# Reshaping a nanobody against a bacterial riboflavin kinase/FMN adenylyltransferase

The starting design is a nanobody modelled against the bacterial bifunctional riboflavin kinase/FMN adenylyltransferase, possibly just one domain of it. Structures and outcomes alike are computed rather than measured, with each effect judged by comparing predicted interfaces.

Target sequence: MAGPPYRVSGTVVQGDGRGRRIGFPTANLETWPRQVLPANGVYACWAGLADRAAPHPAVVNIGVRPTFGGQSMTVEAHLIHFAGDLYGQTLALDFVQRLRGEQRFAGIEALVAQIANDREAAQQTLASL

Starting nanobody: QVQLVESGGGLVQAGDSLRLSCAASGRTSSIYEMAWFRQAPGKEREFVAAIVWEIDRTYYADSVRGRFTISKDNAKNTVNLRMNSLKSEDTAIYYCAAATTFLESGYYPPEEYNYWGQGTQVTVSS

Predicted starting complex, target first:
Amino acid sequence: MAGPPYRVSGTVVQGDGRGRRIGFPTANLETWPRQVLPANGVYACWAGLADRAAPHPAVVNIGVRPTFGGQSMTVEAHLIHFAGDLYGQTLALDFVQRLRGEQRFAGIEALVAQIANDREAAQQTLASL
Amino acid sequence: QVQLVESGGGLVQAGDSLRLSCAASGRTSSIYEMAWFRQAPGKEREFVAAIVWEIDRTYYADSVRGRFTISKDNAKNTVNLRMNSLKSEDTAIYYCAAATTFLESGYYPPEEYNYWGQGTQVTVSS
């Protein structure tokens, strides 16, 4: 029997703007130091919004960035087919499948292409449920 | 194919400011991120600051946040590190590094940088 879905919830905070600059706007979730997160990588997720009954499909990146004395984890969600401002809202992410690990890229065009592939893979994974 | 030359190091007193520069030459159009690292005697090389070239994103080690500023000059293919309020703990060889790829998480651990300069000594006396 499958247990409950793995869920991460958080408040959407101001990010670095990288997703917008490369054409894939992201919601950056505030995380807590002892919050349990999945391994680094890119995931297909269902994204829940407080005032919406139906979840949205999402591609979520669990990453790392430098901090004082070490590194911290980041949670960046791109909601597929979503238009709107999520800043300050609570977003709940149900992790369905890890699509891939972190990659390095030799150009922004390669990154954009990979994100487009991830989005398609996430939609296919989530539609098969 | 990319060469990095640091300059601006020297001997200063605690509380002083210093500006380091790193000039990149060669195939600089392939550089996506540049960073400063430092290494004190008997210690491991540690991250100081980085700038992601095309999106102007910067980040800093907590030990230098608010005191150091990384900036770039696209016309000169140069990255600068302005170091204010220097402390004796800032004494180190400072290395410039550049990456011809980028990690999508928005940071690079030191092993991901493709090119390194030879370093410039910064000594902060009391």

Numbering runs sequentially along each chain, without an antibody scheme. The binder's CDR3 lies along a target loop spanning residues 101 to 107, with binder F102 and E104 hydrogen-bonded to its backbone. CDR2 meets the target's helical R18, R21 and I108, while Y32 of CDR1 rests on target A106 and G107.

All changes are in the binder. Each design is built on the reference, meaning the best design so far.

## 1. Positions 57 and 101

Is R57Y/T101E predicted to bind more tightly, more loosely or the same? More loosely.

In the reference, binder R57 forms a salt bridge with target D16 but sits near the like-charged R18, and binder T101 rests against target R104 and F105. Tyrosine removes the charge at 57, and glutamate adds one at 101. The design has no reliable pose, so contacts cannot explain the decline.

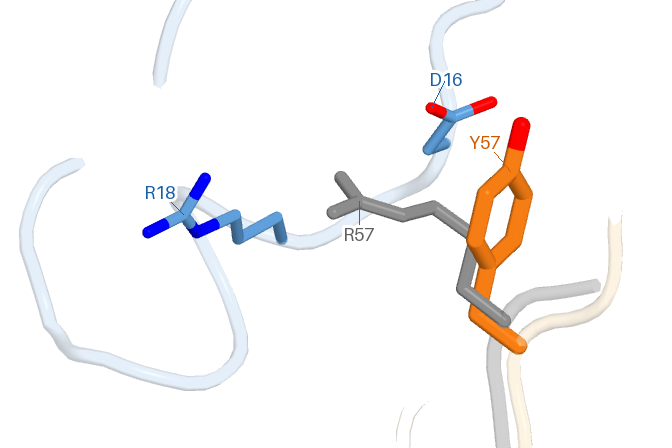
R57Y laid onto the earlier design's pose near target D16 and R18, with the old side chain gray, the new one orange and target residues blue. Here and below, any dashes link polar atoms that lie close in one sampled model; only those that persist from model to model count as bonds in the text.

## 2. Positions 57 and 101

Would R57W/T101S be preferred over the reference? Yes, it is predicted to bind better.

Binder W57 gives up the salt bridge to target D16 and lies against target R18, I22 and L111. Its broad ring probably suits these nonpolar side chains and the arginine's stem, and it removes a charge repulsion. The smaller binder S101 only grazes target R104 and F105. Neither change is tested alone, and both are carried forward.

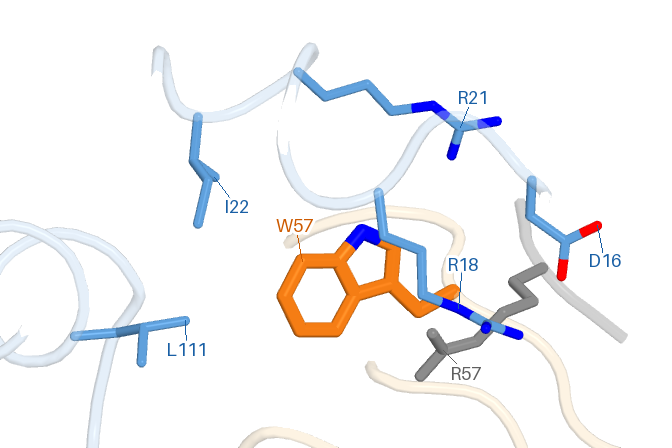
R57W with target D16, R18, R21, I22 and L111.

## 3. Positions 54 and 57

Does E54N/W57Y strengthen or weaken the predicted grip? It weakens it greatly.

Binder E54 packs against target I108 and hydrogen-bonds to its backbone. Asparagine is shorter and uncharged, while tyrosine offers less nonpolar surface than W57. Either might loosen CDR2, but no dependable pose emerges to show how.

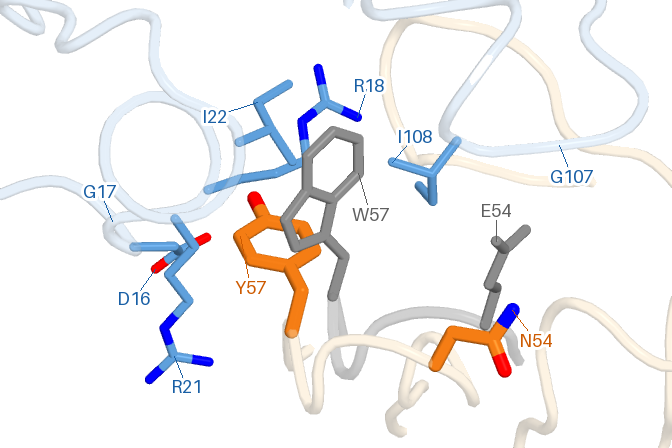
E54N/W57Y with target D16, R18, R21, I22 and I108.

## 4. Positions 107 and 108

What is the computed verdict on Y107W/Y108S? Tighter binding.

Binder W107 sits on target P66, as the tyrosine did, with a larger ring to lay against the proline. Binder S108 replaces a ring's packing against target R104 with a hydrogen bond, and binder E112 now packs against that arginine too. A small polar residue may leave R104 more room to settle. The pair shares the credit and joins the reference.

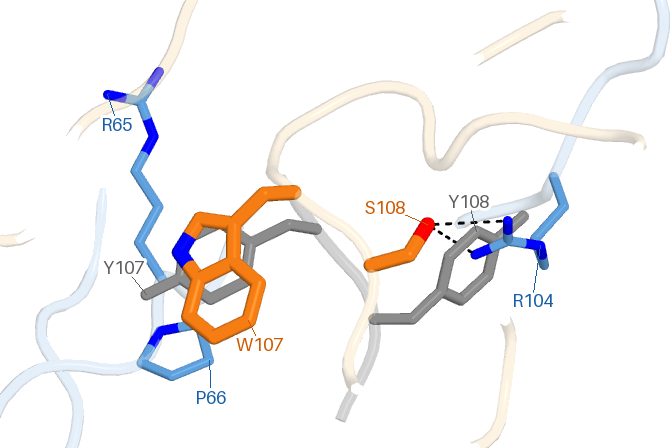
Y107W/Y108S with target R65, P66 and R104.

## 5. Positions 101 and 102

Is S101G/F102W expected to outdo the reference? No, the reference is predicted to bind far better.

In the current reference, binder S101 hydrogen-bonds to target R104 through both side chain and backbone, and glycine keeps only the backbone bond. Binder F102 nestles among target F105, G107, I108 and L111. Tryptophan loses L111 despite being larger, which suggests a poorer fit, though the missing serine hydroxyl could matter as much.

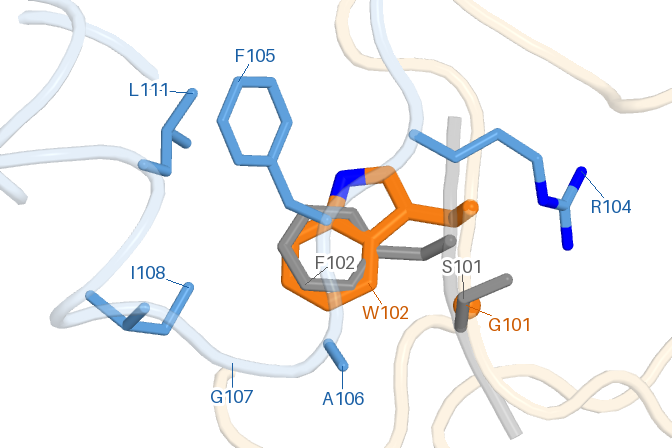
S101G/F102W with target R104, F105, G107, I108 and L111.

## 6. Positions 102 and 112

What does F102L/E112L do to the modelled hold on the target? It weakens it sharply.

Leucine at 102 stays hydrophobic but lacks the flat ring. At 112 it cannot make the salt bridge that binder E112 forms with target R104. Both are plausible costs, but the design cannot be placed with confidence.

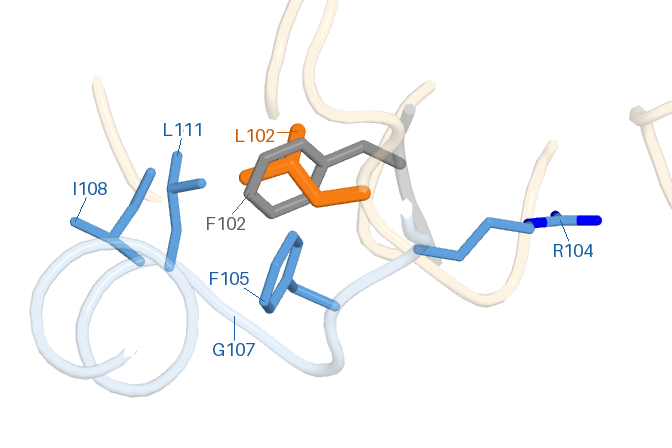
F102L with target F105, G107, I108 and L111.

## 7. Positions 103 and 106

Should we expect tighter, looser or unchanged binding from L103D/G106I? Much looser.

Binder L103 only brushes target Q103 and R104, and binder G106 has no lasting contact, so the reference's contacts say little and the new pose is uncertain. Glycine permits backbone turns that isoleucine resists, so CDR3 may lose its shape. The new charge at 103 could also contribute.

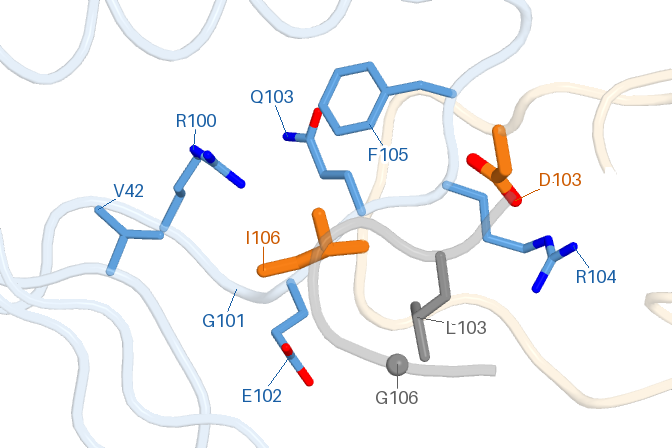
L103D/G106I laid onto the earlier design's pose near target R100, E102, Q103 and R104.

## 8. Positions 32 and 104

Would the predictions favor Y32K/E104Y over the reference? No, the two come out about equal.

Binder K32 still touches target A106 but loses the tyrosine's hydrogen bond there and its contact with G107. Binder E104 had a salt bridge to target R100 and hydrogen bonds to the Q103 backbone. Y104 instead packs against target R18, E76 and L111, and hydrogen-bonds to E76 and the G19 backbone. These gains may offset the losses, and the reference stays.

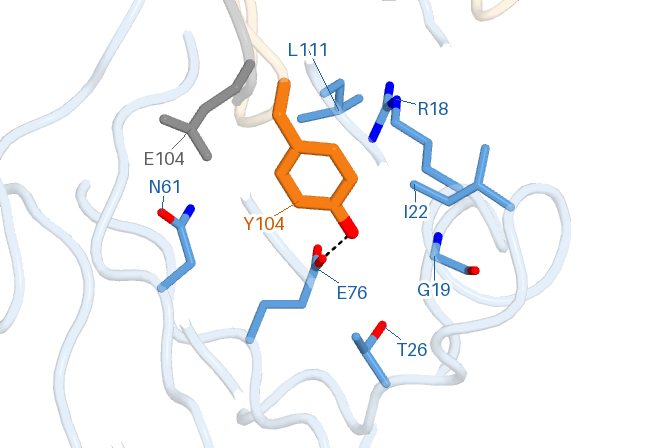
E104Y with target R18, G19, E76 and L111.

## 9. Positions 101 and 102

Is the grip modelled as stronger or weaker with S101Y/F102L? Far weaker.

Binder Y101 leans on target R104 without the serine's hydrogen bonds, and binder S108 also loses its bond to that arginine. The bulky ring may disturb this polar cluster. Binder L102 keeps all of the phenylalanine's partners, although touching the same residues need not mean filling the space equally well.

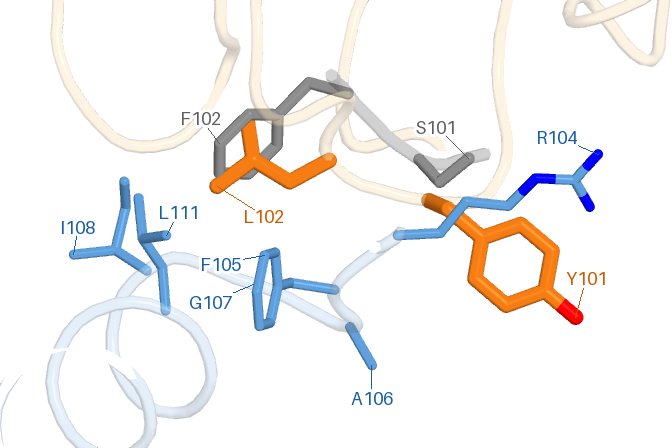
S101Y/F102L with target R104, F105, I108 and L111.

## 10. Positions 32 and 59

Tighter, looser or the same: what is predicted for Y32N/Y59E? Looser.

Binder N32 preserves the hydrogen bond to the target A106 backbone but no longer covers G107. Binder Y59 had packed against and hydrogen-bonded to target R18. E59 forms a salt bridge with it and reaches target R65 and P66, but also approaches the negative D16. That repulsion, or the loss of either ring, may outweigh the new ion pair.

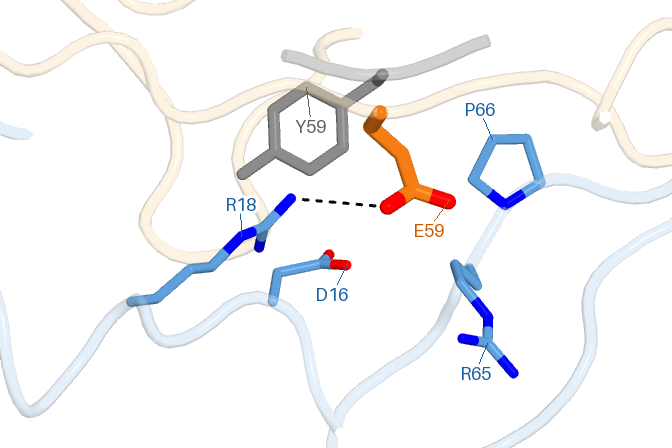
Y59E with target D16, R18, R65 and P66.

## 11. Positions 100 and 102

Would T100S/F102A engage the target better than the reference? No, its predicted binding is far worse.

Binder residue 100 hardly touches target A106 as either threonine or serine. Binder A102 keeps the backbone hydrogen bond to target F105 but loses all the packing against F105, G107, I108 and L111. Uncovering that hydrophobic patch is the likelier cause, though the changes are not separated.

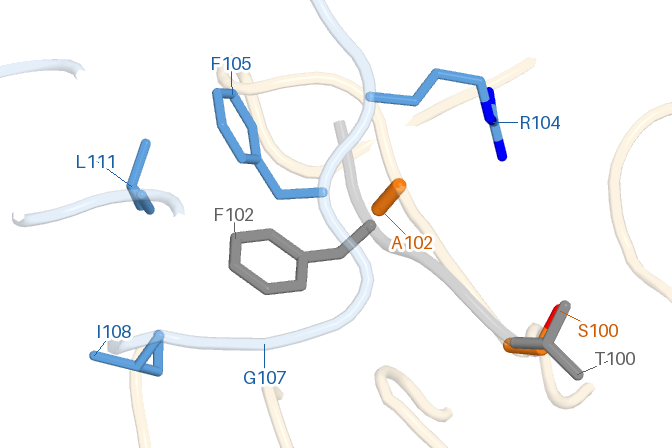
T100S/F102A with target R104, F105, G107, I108 and L111.

## 12. Positions 57 and 101

Does W57D/S101E firm up or loosen the computed interface? It loosens it greatly.

Binder D57 gains salt bridges with target R18 and R21, and binder E101 gains one with target R104. However, D57 abandons target I22 and L111 and lies near the like-charged D16, while E101 lacks the serine's hydroxyl. Exposed ion pairs compete with water and may repay little of the lost nonpolar packing.

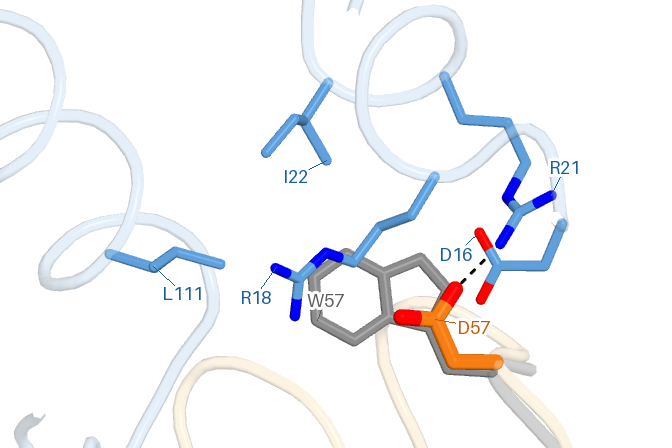
W57D with target D16, R18, R21, I22 and L111.

## 13. Positions 55 and 101

How is I55Q/S101D predicted to bind? Much more loosely.

Binder I55 lies against target R21, I22 and I108, a largely nonpolar contact that glutamine may suit poorly. Aspartate at 101 could in principle pair with target R104, but it is costlier than serine to pull out of water. Without a trustworthy pose, both explanations remain guesses.

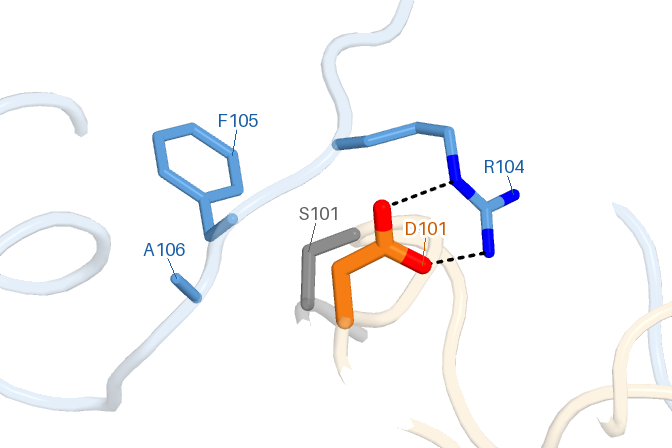
S101D with target R104, F105 and A106.

## 14. Positions 59 and 112

Is Y59K/E112D preferable to the reference? No, their predicted binding is about the same.

Binder D112, though shorter, keeps both the packing and the salt bridge with target R104. Binder K59 lets go of target R18, and binder W57 slips off target I22 and L111. New contacts from binder E104 to target N61 and from binder W107 to target R65 may compensate. The reference is kept.

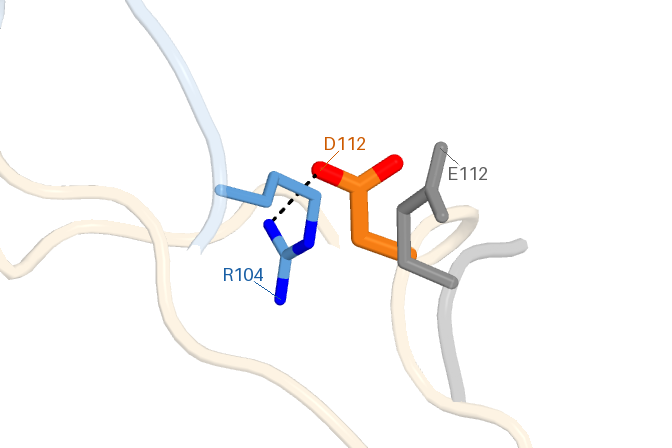
E112D with target R104.

## 15. Positions 102 and 108

Would F102L/S108R strengthen or weaken the predicted grip? It weakens it greatly.

Binder L102 again keeps the phenylalanine's partners. Binder R108 replaces a hydrogen bond to target R104 with a nearby positive charge, and binder S101 loses its bonds to R104 as well. Repulsion is a plausible cause, but every design with L102 has fallen far behind, so the arginine cannot take sole blame.

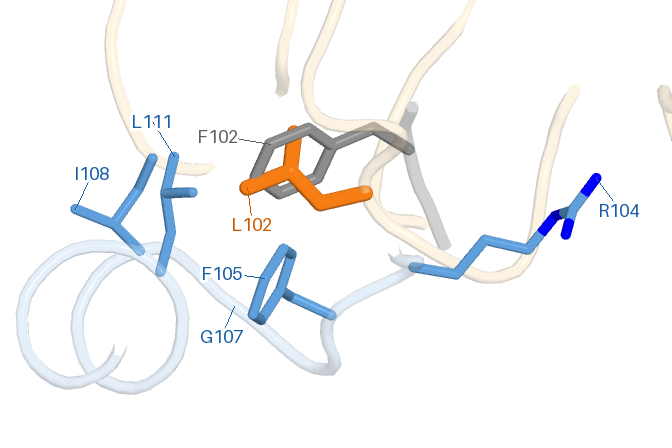
F102L with target F105, G107, I108 and L111.

## 16. Positions 99 and 108

Does A99V/S108Y come out tighter, looser or the same in the model? Far looser.

Binder A99 only skims target R104, and a branched valine might crowd the base of CDR3. Tyrosine at 108 restores the starting residue in place of the serine that hydrogen-bonds to R104. The pose is too uncertain to show which matters more.

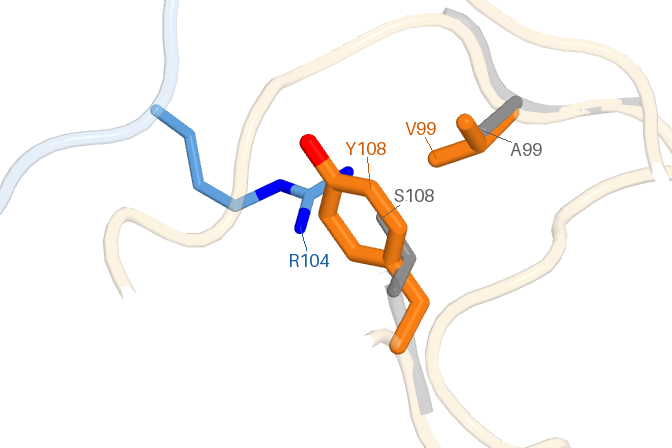
A99V/S108Y laid onto the earlier design's pose near target R104.

## The resulting design

Design 4 is the best overall, carrying R57W/T101S/Y107W/Y108S. It is predicted to bind far better than the starting nanobody, with moderate confidence in the modelled interface.

Final nanobody: QVQLVESGGGLVQAGDSLRLSCAASGRTSSIYEMAWFRQAPGKEREFVAAIVWEIDWTYYADSVRGRFTISKDNAKNTVNLRMNSLKSEDTAIYYCAAATSFLESGWSPPEEYNYWGQGTQVTVSS

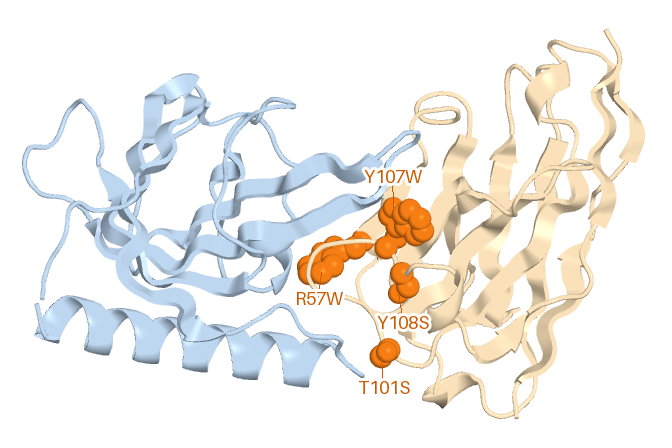
The whole final complex, with the target pale blue, the binder pale orange and side chains that differ from the start as orange spheres.

## What this target wants from a binder

Because changes came in pairs, each positional preference is an inference. The predictions favor nonpolar cover for target I22, F105, I108 and L111, supplied by binder I55, W57 and F102. Phenylalanine at 102 also pairs its backbone with target F105, and every design replacing it, whether with something larger or smaller, fares far worse. Binder E54 holds the target I108 backbone, and W107 lays a ring on target P66.

Around target R104, the predictions favor small hydroxyl side chains at binder 101 and 108, plus glutamate or aspartate at 112. Binder positions 32, 59 and 104 tolerate some substitutions, without a predicted gain.

They disfavor trading the binder's nonpolar packing for salt bridges, placing acids near target D16, and putting bulk or charge at binder 101 or a long side chain at 108. Binder A99, L103 and G106 also seem best left alone, even though they make little contact with the target.